Mutating an antibody Fv against ribosomal protein bS6

The target is bS6, a protein of the small ribosomal subunit of Mycobacterium tuberculosis. The binding site spans several strands and an adjoining loop.

Target: MRPYEIMVILDPTLDERTVAPSLETFLNVVRKDGGKVEKVDIWGKRRLAYEIAKHAEGIYVVIDVKAAPATVSELDRQLSLNESVLRTKVMRTDKH

Starting binder: VH: QITLKESGPTLVKPTQTLTLTCTFSGFSLSTSGVGVSWIRQPPGKALEWLASIFRDDRKSYNPSLKSRLTVTKDTSKNQVVLTMTNMDPVDTATYYCARMEFGRFAYWGQGTLVTVSS VL: DIQMTQSPSSLSTSVGDRVTITCRASQDVLFMLAWYQQKPGKAPKLLIYDADDLQSGVASRFSGSGSGTDFTFTISSLQPEDVATYFCQQGLDANFTFGQGTKLEIK

Structure prediction before any mutation:
Amino acid sequence: MRPYEIMVILDPTLDERTVAPSLETFLNVVRKDGGKVEKVDIWGKRRLAYEIAKHAEGIYVVIDVKAAPATVSELDRQLSLNESVLRTKVMRTDKH
Amino acid sequence: QITLKESGPTLVKPTQTLTLTCTFSGFSLSTSGVGVSWIRQPPGKALEWLASIFRDDRKSYNPSLKSRLTVTKDTSKNQVVLTMTNMDPVDTATYYCARMEFGRFAYWGQGTLVTVSS
Amino acid sequence: DIQMTQSPSSLSTSVGDRVTITCRASQDVLFMLAWYQQKPGKAPKLLIYDADDLQSGVASRFSGSGSGTDFTFTISSLQPEDVATYFCQQGLDANFTFGQGTKLEIK
Repeated sequence: MRPYEIMVILDPTLDERTVAPSLETFLNVVRKDGGKVEKVDIWGKRRLAYEIAKHAEGIYVVIDVKAAPATVSELDRQLSLNESVLRTKVMRTDKH
Repeated sequence: QITLKESGPTLVKPTQTLTLTCTFSGFSLSTSGVGVSWIRQPPGKALEWLASIFRDDRKSYNPSLKSRLTVTKDTSKNQVVLTMTNMDPVDTATYYCARMEFGRFAYWGQGTLVTVSS
Repeated sequence: DIQMTQSPSSLSTSVGDRVTITCRASQDVLFMLAWYQQKPGKAPKLLIYDADDLQSGVASRFSGSGSGTDFTFTISSLQPEDVATYFCQQGLDANFTFGQGTKLEIK
């Protein structure tokens, strides 16, 4: 199990109050594999410096997990396929 | 294959308007997430972003210079034009155009030095 | 305005040494940080984007780390051709801002 930070930009048409519930299916992949979701930090809707999929805004979310590398790769893959996910970035936070 | 090139005057008098043209090839402004930006660098100093323009004609400007800047495009010619009014000797710099993609600049023109002096 | 502050402003070291340059953002910029190399009379060259991703065609001795406000750029073993000025740049806000630069020289 290693610490990861996953940054996600979501479709701005989502209701910000439903963001955490809509992510739960993805986060349960981590828990099912014996990982732990440490934090979900929802920054809210922000103007993007560039256009993503014809959107000039996005909802930013930062997710801290402890999980196996394979679990995080699968989570990233599932997030990237979701229509409401505009962008993802996975970072391993123990490689300073 | 992606190239950008700046063209325009290299010497400008104070108070004059600077017009620079960026001509690019190997891409078009029809791609989502891609833009063209103008960035300048005074001799020996940091880079300063000036303006960006995108396929949907959305523009953004450096807030400290916004009243002096205009950026336009001609997609049929693969050109972007920067206009900067009321030039001053402190505006002496190398002016670059660059392809912006996802908030970063992988492709730059060679730059053109613009000297502002009387 | 998100200010980018680099440290040190200049660095002189030997071929083969490990080089570390830091960049601090005045606000959280998530992972949206790039590092550039610039040699005299040349345009900047993108080395690292998204904090830790290596640009295509860039040597593996270059790396980046960090997120949020504190970022580190590393050259694992300095080569003679690495003499240049290095800049960080945040890409979160449309008003893109650059660090003041770090001039790297060989003793």

The strands present Met7, Trp43 and Tyr60, along with the basic Arg87 and Lys89, while the loop presents Tyr50 and Glu51. Binder residues are marked VH or VL, unmarked residues are the target's, and numbering is sequential along each chain. All structures and effects described here come from computation: they are plausible predictions, unverified by measurement.

1. Problem: Suppose the starting binder had phenylalanine in place of VL Leu92 and leucine in place of VL Phe96. What would happen to its binding? Solution: Little change is predicted. VL Phe92 keeps the Tyr60 contact and also reaches Trp43 and Arg46. VL Leu96 still rests on Ala49, although VL Ala94 no longer does. The wider reach brings no net gain, and the starting binder remains the current lead.

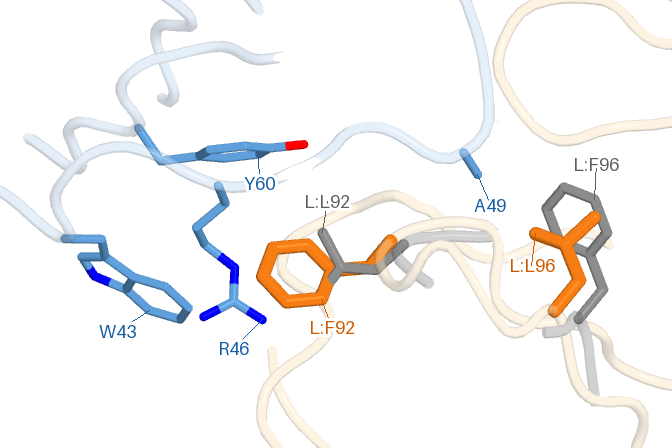
Phenylalanine in place of VL Leu92 and leucine in place of VL Phe96 (old side chains gray, new orange), near target Trp43, Arg46, Ala49 and Tyr60 (blue). In every panel, a dashed line is a polar contact in that particular model; the text goes by what most predictions agree on, which may be fewer bonds.

2. Problem: Does tryptophan in place of VH Arg58, with isoleucine in place of VL Leu30, make a weaker binder? Solution: No, a stronger one is predicted, and it becomes the current lead. VH Arg58 sits near the similarly charged Arg47, whereas tryptophan lies against Tyr50, Glu51 and Ala56. VL Ile30 keeps Met7 and Trp43 but trades Tyr60 for Val62. Exchanging repulsion for aromatic packing plausibly helps, though neither mutation is tested alone.

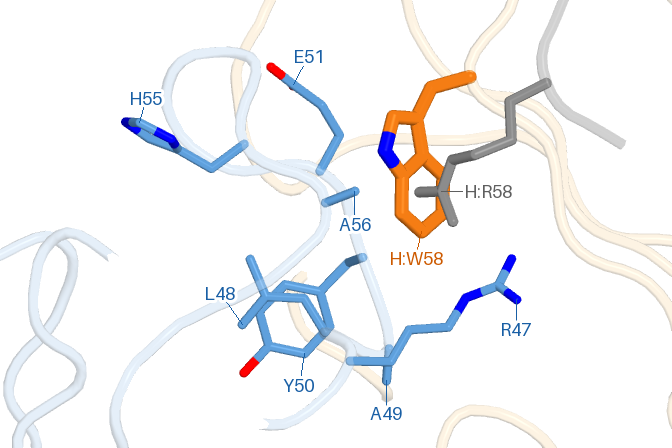
Tryptophan in place of VH Arg58, near target Arg47, Tyr50, Glu51 and Ala56.

3. Problem: With leucine in place of VH Gly103, glutamine in place of VH Arg104 and valine in place of VL Phe31, is binding tightened or loosened? Solution: Greatly loosened, by prediction, with no reliable bound structure. In the current lead, VL Phe31 covers Glu5, Met7, Lys89 and Met91, and VH Gly103 grazes Tyr50. Losing the ring or crowding the glycine's position may outweigh any relief from removing VH Arg104's charge near Arg87.

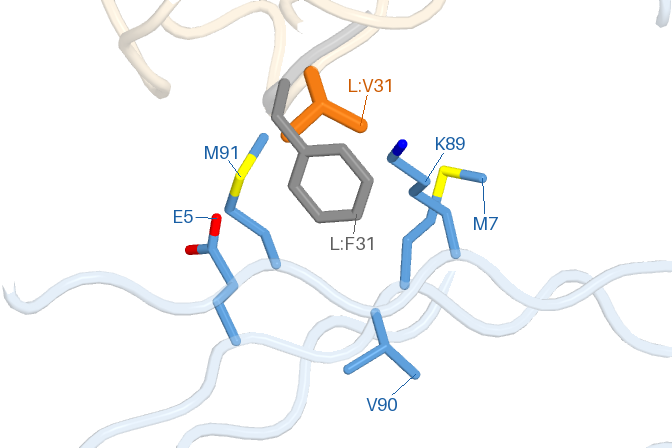
Valine in place of VL Phe31, near target Glu5, Met7, Lys89 and Met91.

4. Problem: Suppose valine were introduced in place of VH Met100, tyrosine in place of VH Phe102 and leucine in place of VL Ile30. What would happen? Solution: Predicted binding weakens sharply. VH Tyr102 keeps Tyr50 but not Arg87, and VL Leu30 returns from Val62 to Tyr60. VH Val100 lacks methionine's contact with Tyr50, which VH Phe54 also loses. A short, branched side chain may leave that ring poorly enclosed.

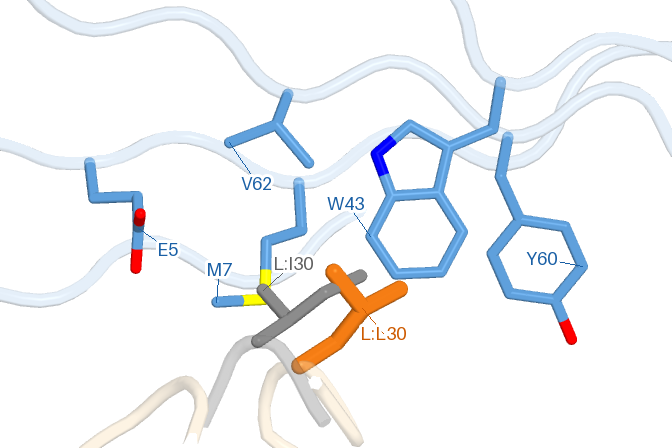
Leucine in place of VL Ile30, near target Met7, Trp43, Tyr60 and Val62.

5. Problem: Do valine in place of VH Trp58, lysine in place of VH Phe102 and tryptophan in place of VL Leu92 make a weaker binder? Solution: Yes, far weaker as modelled, and the mutant cannot be placed with confidence. Two rings that touch Tyr50 are removed together, while a bulkier residue replaces the leucine beside Trp43 and Tyr60. Lost packing, added charge or crowding could each contribute.

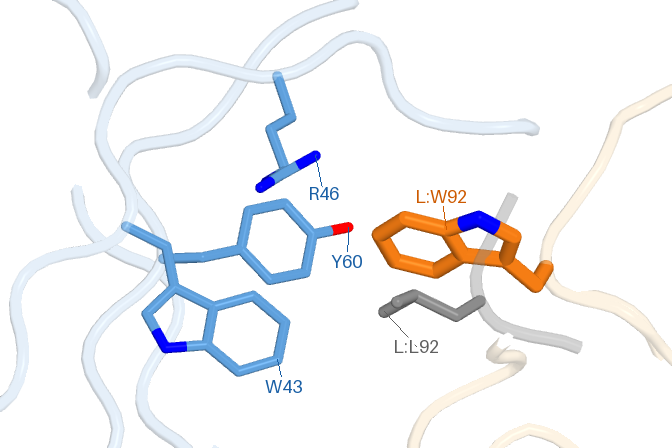
Tryptophan in place of VL Leu92, near target Trp43, Arg46 and Tyr60.

6. Problem: With leucine in place of VL Ile30, valine in place of VL Gly91 and phenylalanine in place of VL Leu92, is binding tightened or loosened? Solution: Slightly tightened, by prediction, making this the current lead. VL Leu30 exchanges Val62 for Tyr60, and VL Phe92 adds Arg46 to its predecessor's Trp43 and Tyr60. VL Val91, like glycine, only brushes Ala49 and Tyr50. Fuller coverage of the aromatic patch may explain the small gain.

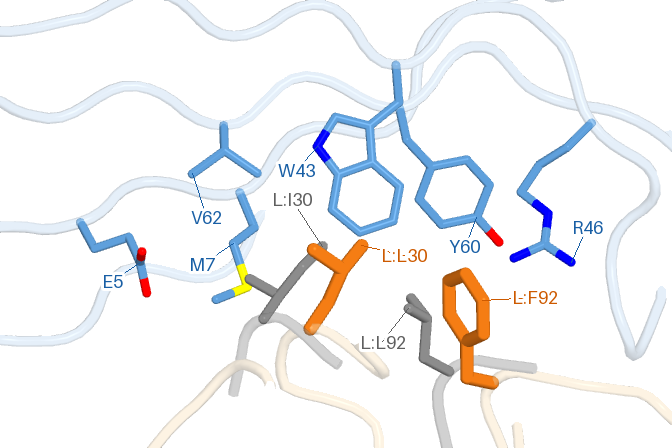
Leucine in place of VL Ile30 and phenylalanine in place of VL Leu92, near target Met7, Trp43, Arg46 and Tyr60.

7. Problem: Suppose tryptophan stood in place of VL Met32 and lysine in place of VL Phe92. How would binding respond? Solution: It is expected to weaken greatly, and no dependable complex emerges. Both original residues lie against Tyr60, with VL Phe92 also meeting Trp43 and Arg46. Lysine might repel Arg46, and tryptophan might not fit where flexible methionine does.

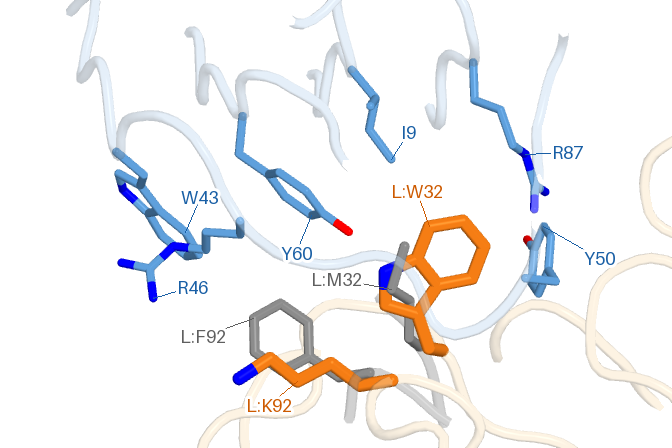
Tryptophan in place of VL Met32 and lysine in place of VL Phe92, near target Trp43, Arg46, Tyr50 and Tyr60.

8. Problem: Do lysine in place of VH Ser32 and tryptophan in place of VH Phe102 make a weaker binder? Solution: Yes, a much weaker one is predicted, with its placement uncertain. In the current lead, VH Ser32 hydrogen-bonds to Glu51 and the Lys54 backbone, while VH Phe102 touches Tyr50. Either larger replacement could disturb the fit against this loop.

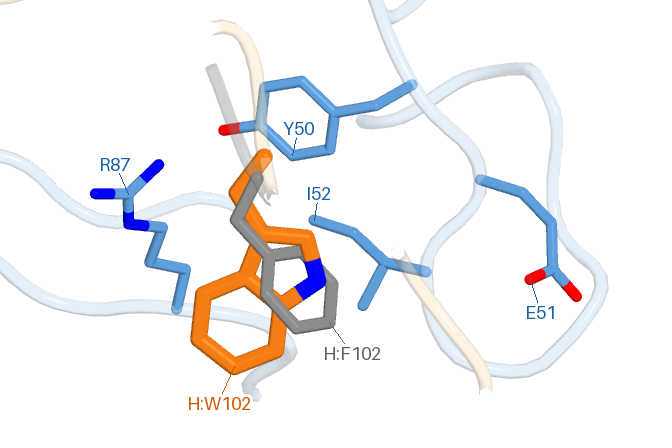
Tryptophan in place of VH Phe102, near target Tyr50, Ile52 and Arg87.

9. Problem: With arginine in place of VH Trp58 and alanine in place of VL Val91, is binding tightened or loosened? Solution: Loosened, according to the model. Packing against Tyr50, Glu51 and Ala56 gives way to a positive charge near Arg47, and VH Asp56 approaches the likewise negative Glu51. VL Ala91 stays as marginal as valine, so losing tryptophan is the likelier cause.

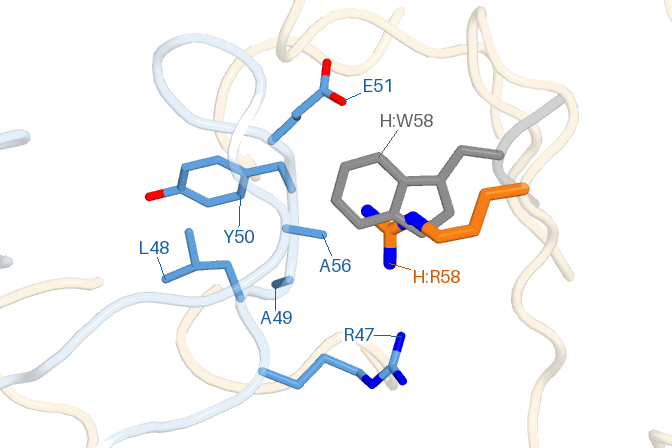
Arginine in place of VH Trp58, near target Arg47, Tyr50, Glu51 and Ala56.

10. Problem: Suppose the binder had aspartate in place of VH Gly35, arginine in place of VH Trp58 and glutamine in place of VL Asp93. What would happen? Solution: Computed binding falls steeply. The like-charge pairings of mutant 9 recur, VH Ser32 loses its hydrogen bonds, and VH Phe54 leaves Tyr50. VL Gln93 only skims Arg46. VH Asp35, like glycine, makes no lasting target contact, so any harm from it is presumably indirect.

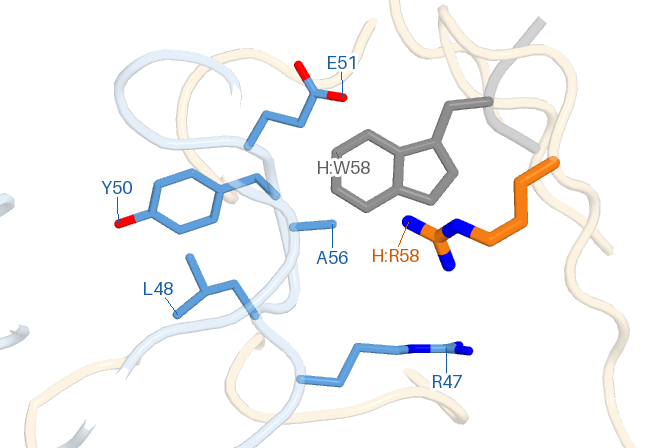
Arginine in place of VH Trp58, with target Arg47, Leu48, Tyr50, Glu51 and Ala56.

11. Problem: Do tyrosine in place of VH Phe54 and methionine in place of VH Gly103 make a weaker binder? Solution: Yes, far weaker by prediction, with no trustworthy bound arrangement. VH Phe54 rests against Tyr50 and VH Gly103 just reaches it, so there may be little room around that ring for an added hydroxyl or a long side chain.

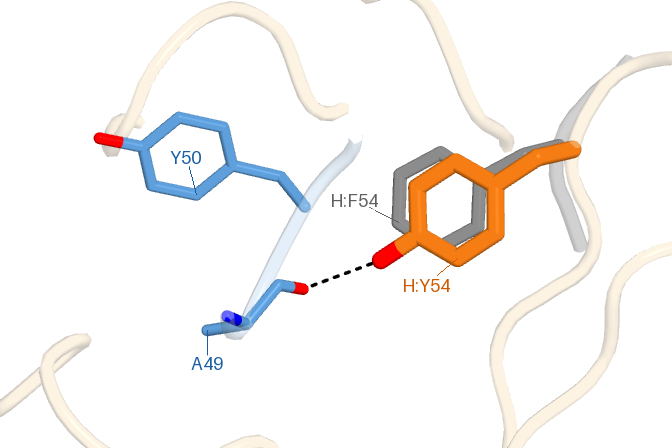
Tyrosine in place of VH Phe54, near target Ala49 and Tyr50.

12. Problem: With asparagine in place of VH Ser32 and tyrosine in place of VL Asp28, is binding tightened or loosened? Solution: Much loosened, as modelled. VH Asn32 bonds to the Ala53 and Lys54 backbone but gives up Glu51, and VL Tyr28 lacks aspartate's contact with Trp43. VH Met100 also leaves Tyr50 and VL Ser67 loses its bond to Glu5, suggesting a disturbance across both chains.

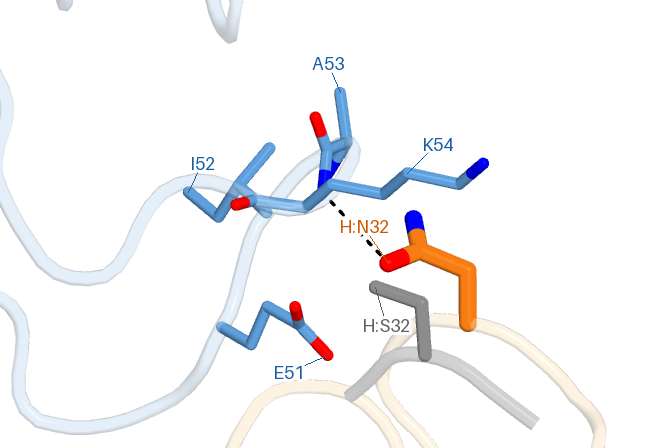
Asparagine in place of VH Ser32, near target Glu51, Ala53 and Lys54.

13. Problem: Suppose aspartate stood in place of VH Ser32, threonine in place of VH Phe102 and glutamate in place of VL Phe96. What would happen? Solution: Binding is expected to weaken severely. VH Asp32 puts negative charge beside Glu51, serine's hydrogen-bond partner, and the salt bridge from VH Arg55 to Glu51 disappears. VH Thr102 hardly reaches Tyr50, while VL Glu96 still meets Ala49. Repulsion and lost packing are both plausible causes.

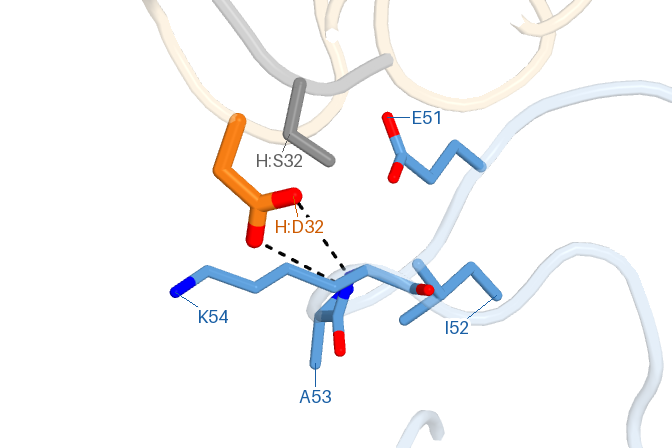
Aspartate in place of VH Ser32, near target Glu51, Ala53 and Lys54.

14. Problem: Do leucine in place of VH Phe102 and glutamine in place of VL Asp50 make a weaker binder? Solution: No, predicted binding is about the same, and mutant 6 remains the current lead. VH Leu102 keeps Tyr50, adding contact with Ile52 and backbone hydrogen bonds to Tyr50 and Arg87. VL Gln50 replaces the Arg87 salt bridge with a hydrogen bond. Gains and losses may cancel.

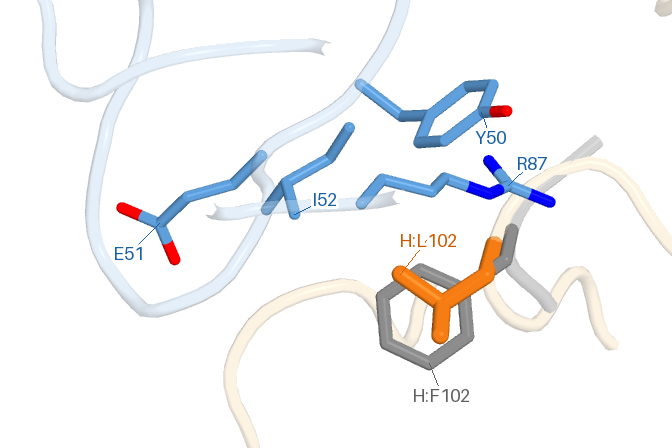
Leucine in place of VH Phe102, near target Tyr50, Ile52 and Arg87.

15. Problem: With tryptophan in place of VH Phe102 and phenylalanine in place of VL Met32, is binding tightened or loosened? Solution: Seemingly neither in the model, so the current lead stands. VH Trp102 stays on Tyr50 and adds a backbone hydrogen bond to it, while VL Phe32 preserves the Tyr60 contact. Tolerance of tryptophan here points to VH Lys32 as the likelier problem in mutant 8.

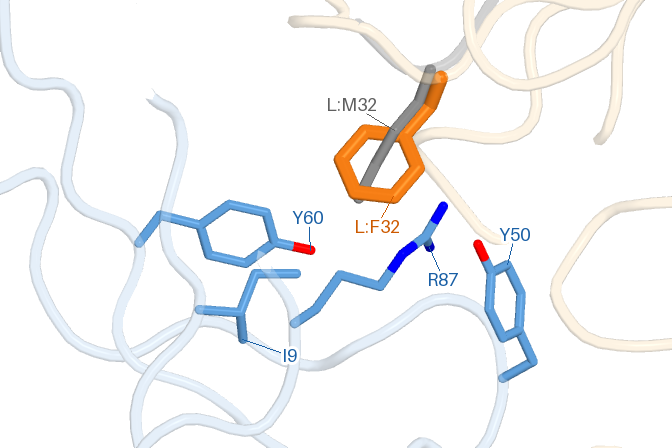
Phenylalanine in place of VL Met32, near target Ile9, Tyr50, Tyr60 and Arg87.

16. Problem: Suppose the binder had tyrosine in place of VH Phe102, glutamine in place of VL Met32 and serine in place of VL Ala94. What would happen? Solution: Predicted binding improves, and this becomes the current lead. VH Tyr102 reaches Ile52 as well as Tyr50, VL Gln32 trades Tyr60 packing for a hydrogen bond to Tyr50, and VL Ser94 keeps Ala49. Giving Tyr50 a polar partner alongside its nonpolar neighbours may help, though no mutation is isolated. VH Tyr102 also now seems an unlikely sole cause of mutant 4's decline.

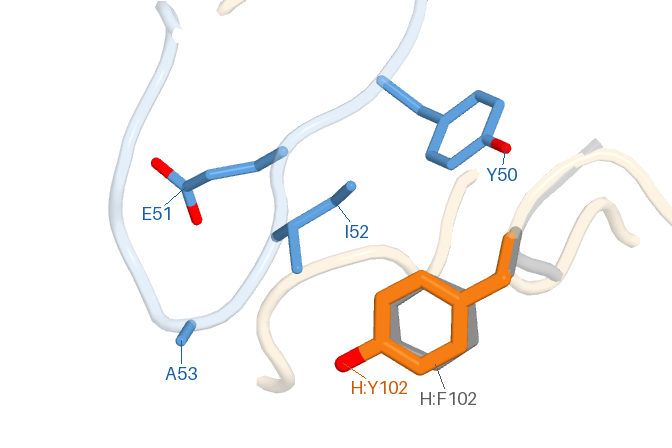
Tyrosine in place of VH Phe102, near target Tyr50, Glu51 and Ile52.

Mutant 16 is the best design overall, with a confidently modelled interface and predicted binding far better than the starting binder's. It carries VH Trp58 and VH Tyr102, together with VL Gln32, VL Val91, VL Phe92 and VL Ser94.

Final binder: VH: QITLKESGPTLVKPTQTLTLTCTFSGFSLSTSGVGVSWIRQPPGKALEWLASIFRDDWKSYNPSLKSRLTVTKDTSKNQVVLTMTNMDPVDTATYYCARMEYGRFAYWGQGTLVTVSS VL: DIQMTQSPSSLSTSVGDRVTITCRASQDVLFQLAWYQQKPGKAPKLLIYDADDLQSGVASRFSGSGSGTDFTFTISSLQPEDVATYFCQQVFDSNFTFGQGTKLEIK

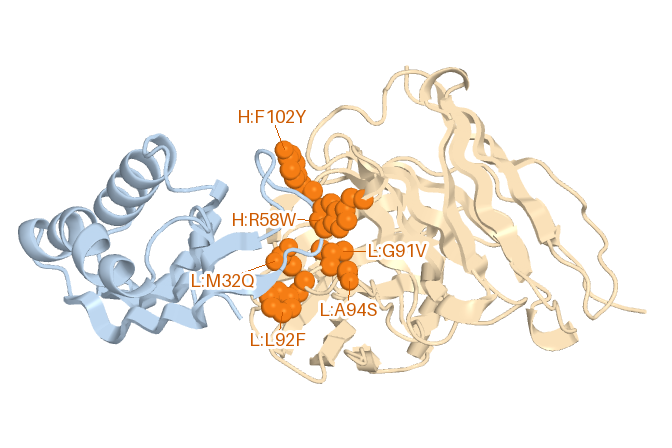
The final complex, with the target pale blue, the binder pale orange and side chains that differ from the start as orange spheres.

On the target's loop, the predictions favor surrounding Tyr50 with VH Phe54, VH Trp58, VH Met100 and a sizeable aromatic or aliphatic residue at VH position 102, with VL Gln32 supplying a hydrogen bond. Glu51 is well served by the small, polar VH Ser32 and the positive VH Arg55.

On the strands, they favor hydrophobic cover for Met7, Trp43 and Tyr60 from VL Leu30, VL Phe31 and VL Phe92. Acidic side chains at VL positions 50, 52 and 53 complement Arg87 and Lys89, although glutamine appears tolerated at the first.

Because the mutations come in groups, the warnings are inferences. The predictions argue against placing like charges near Arg46, Arg47 or Glu51, stripping packing from Tyr50, shrinking VL Phe31, and enlarging VH Ser32 or VH Gly103.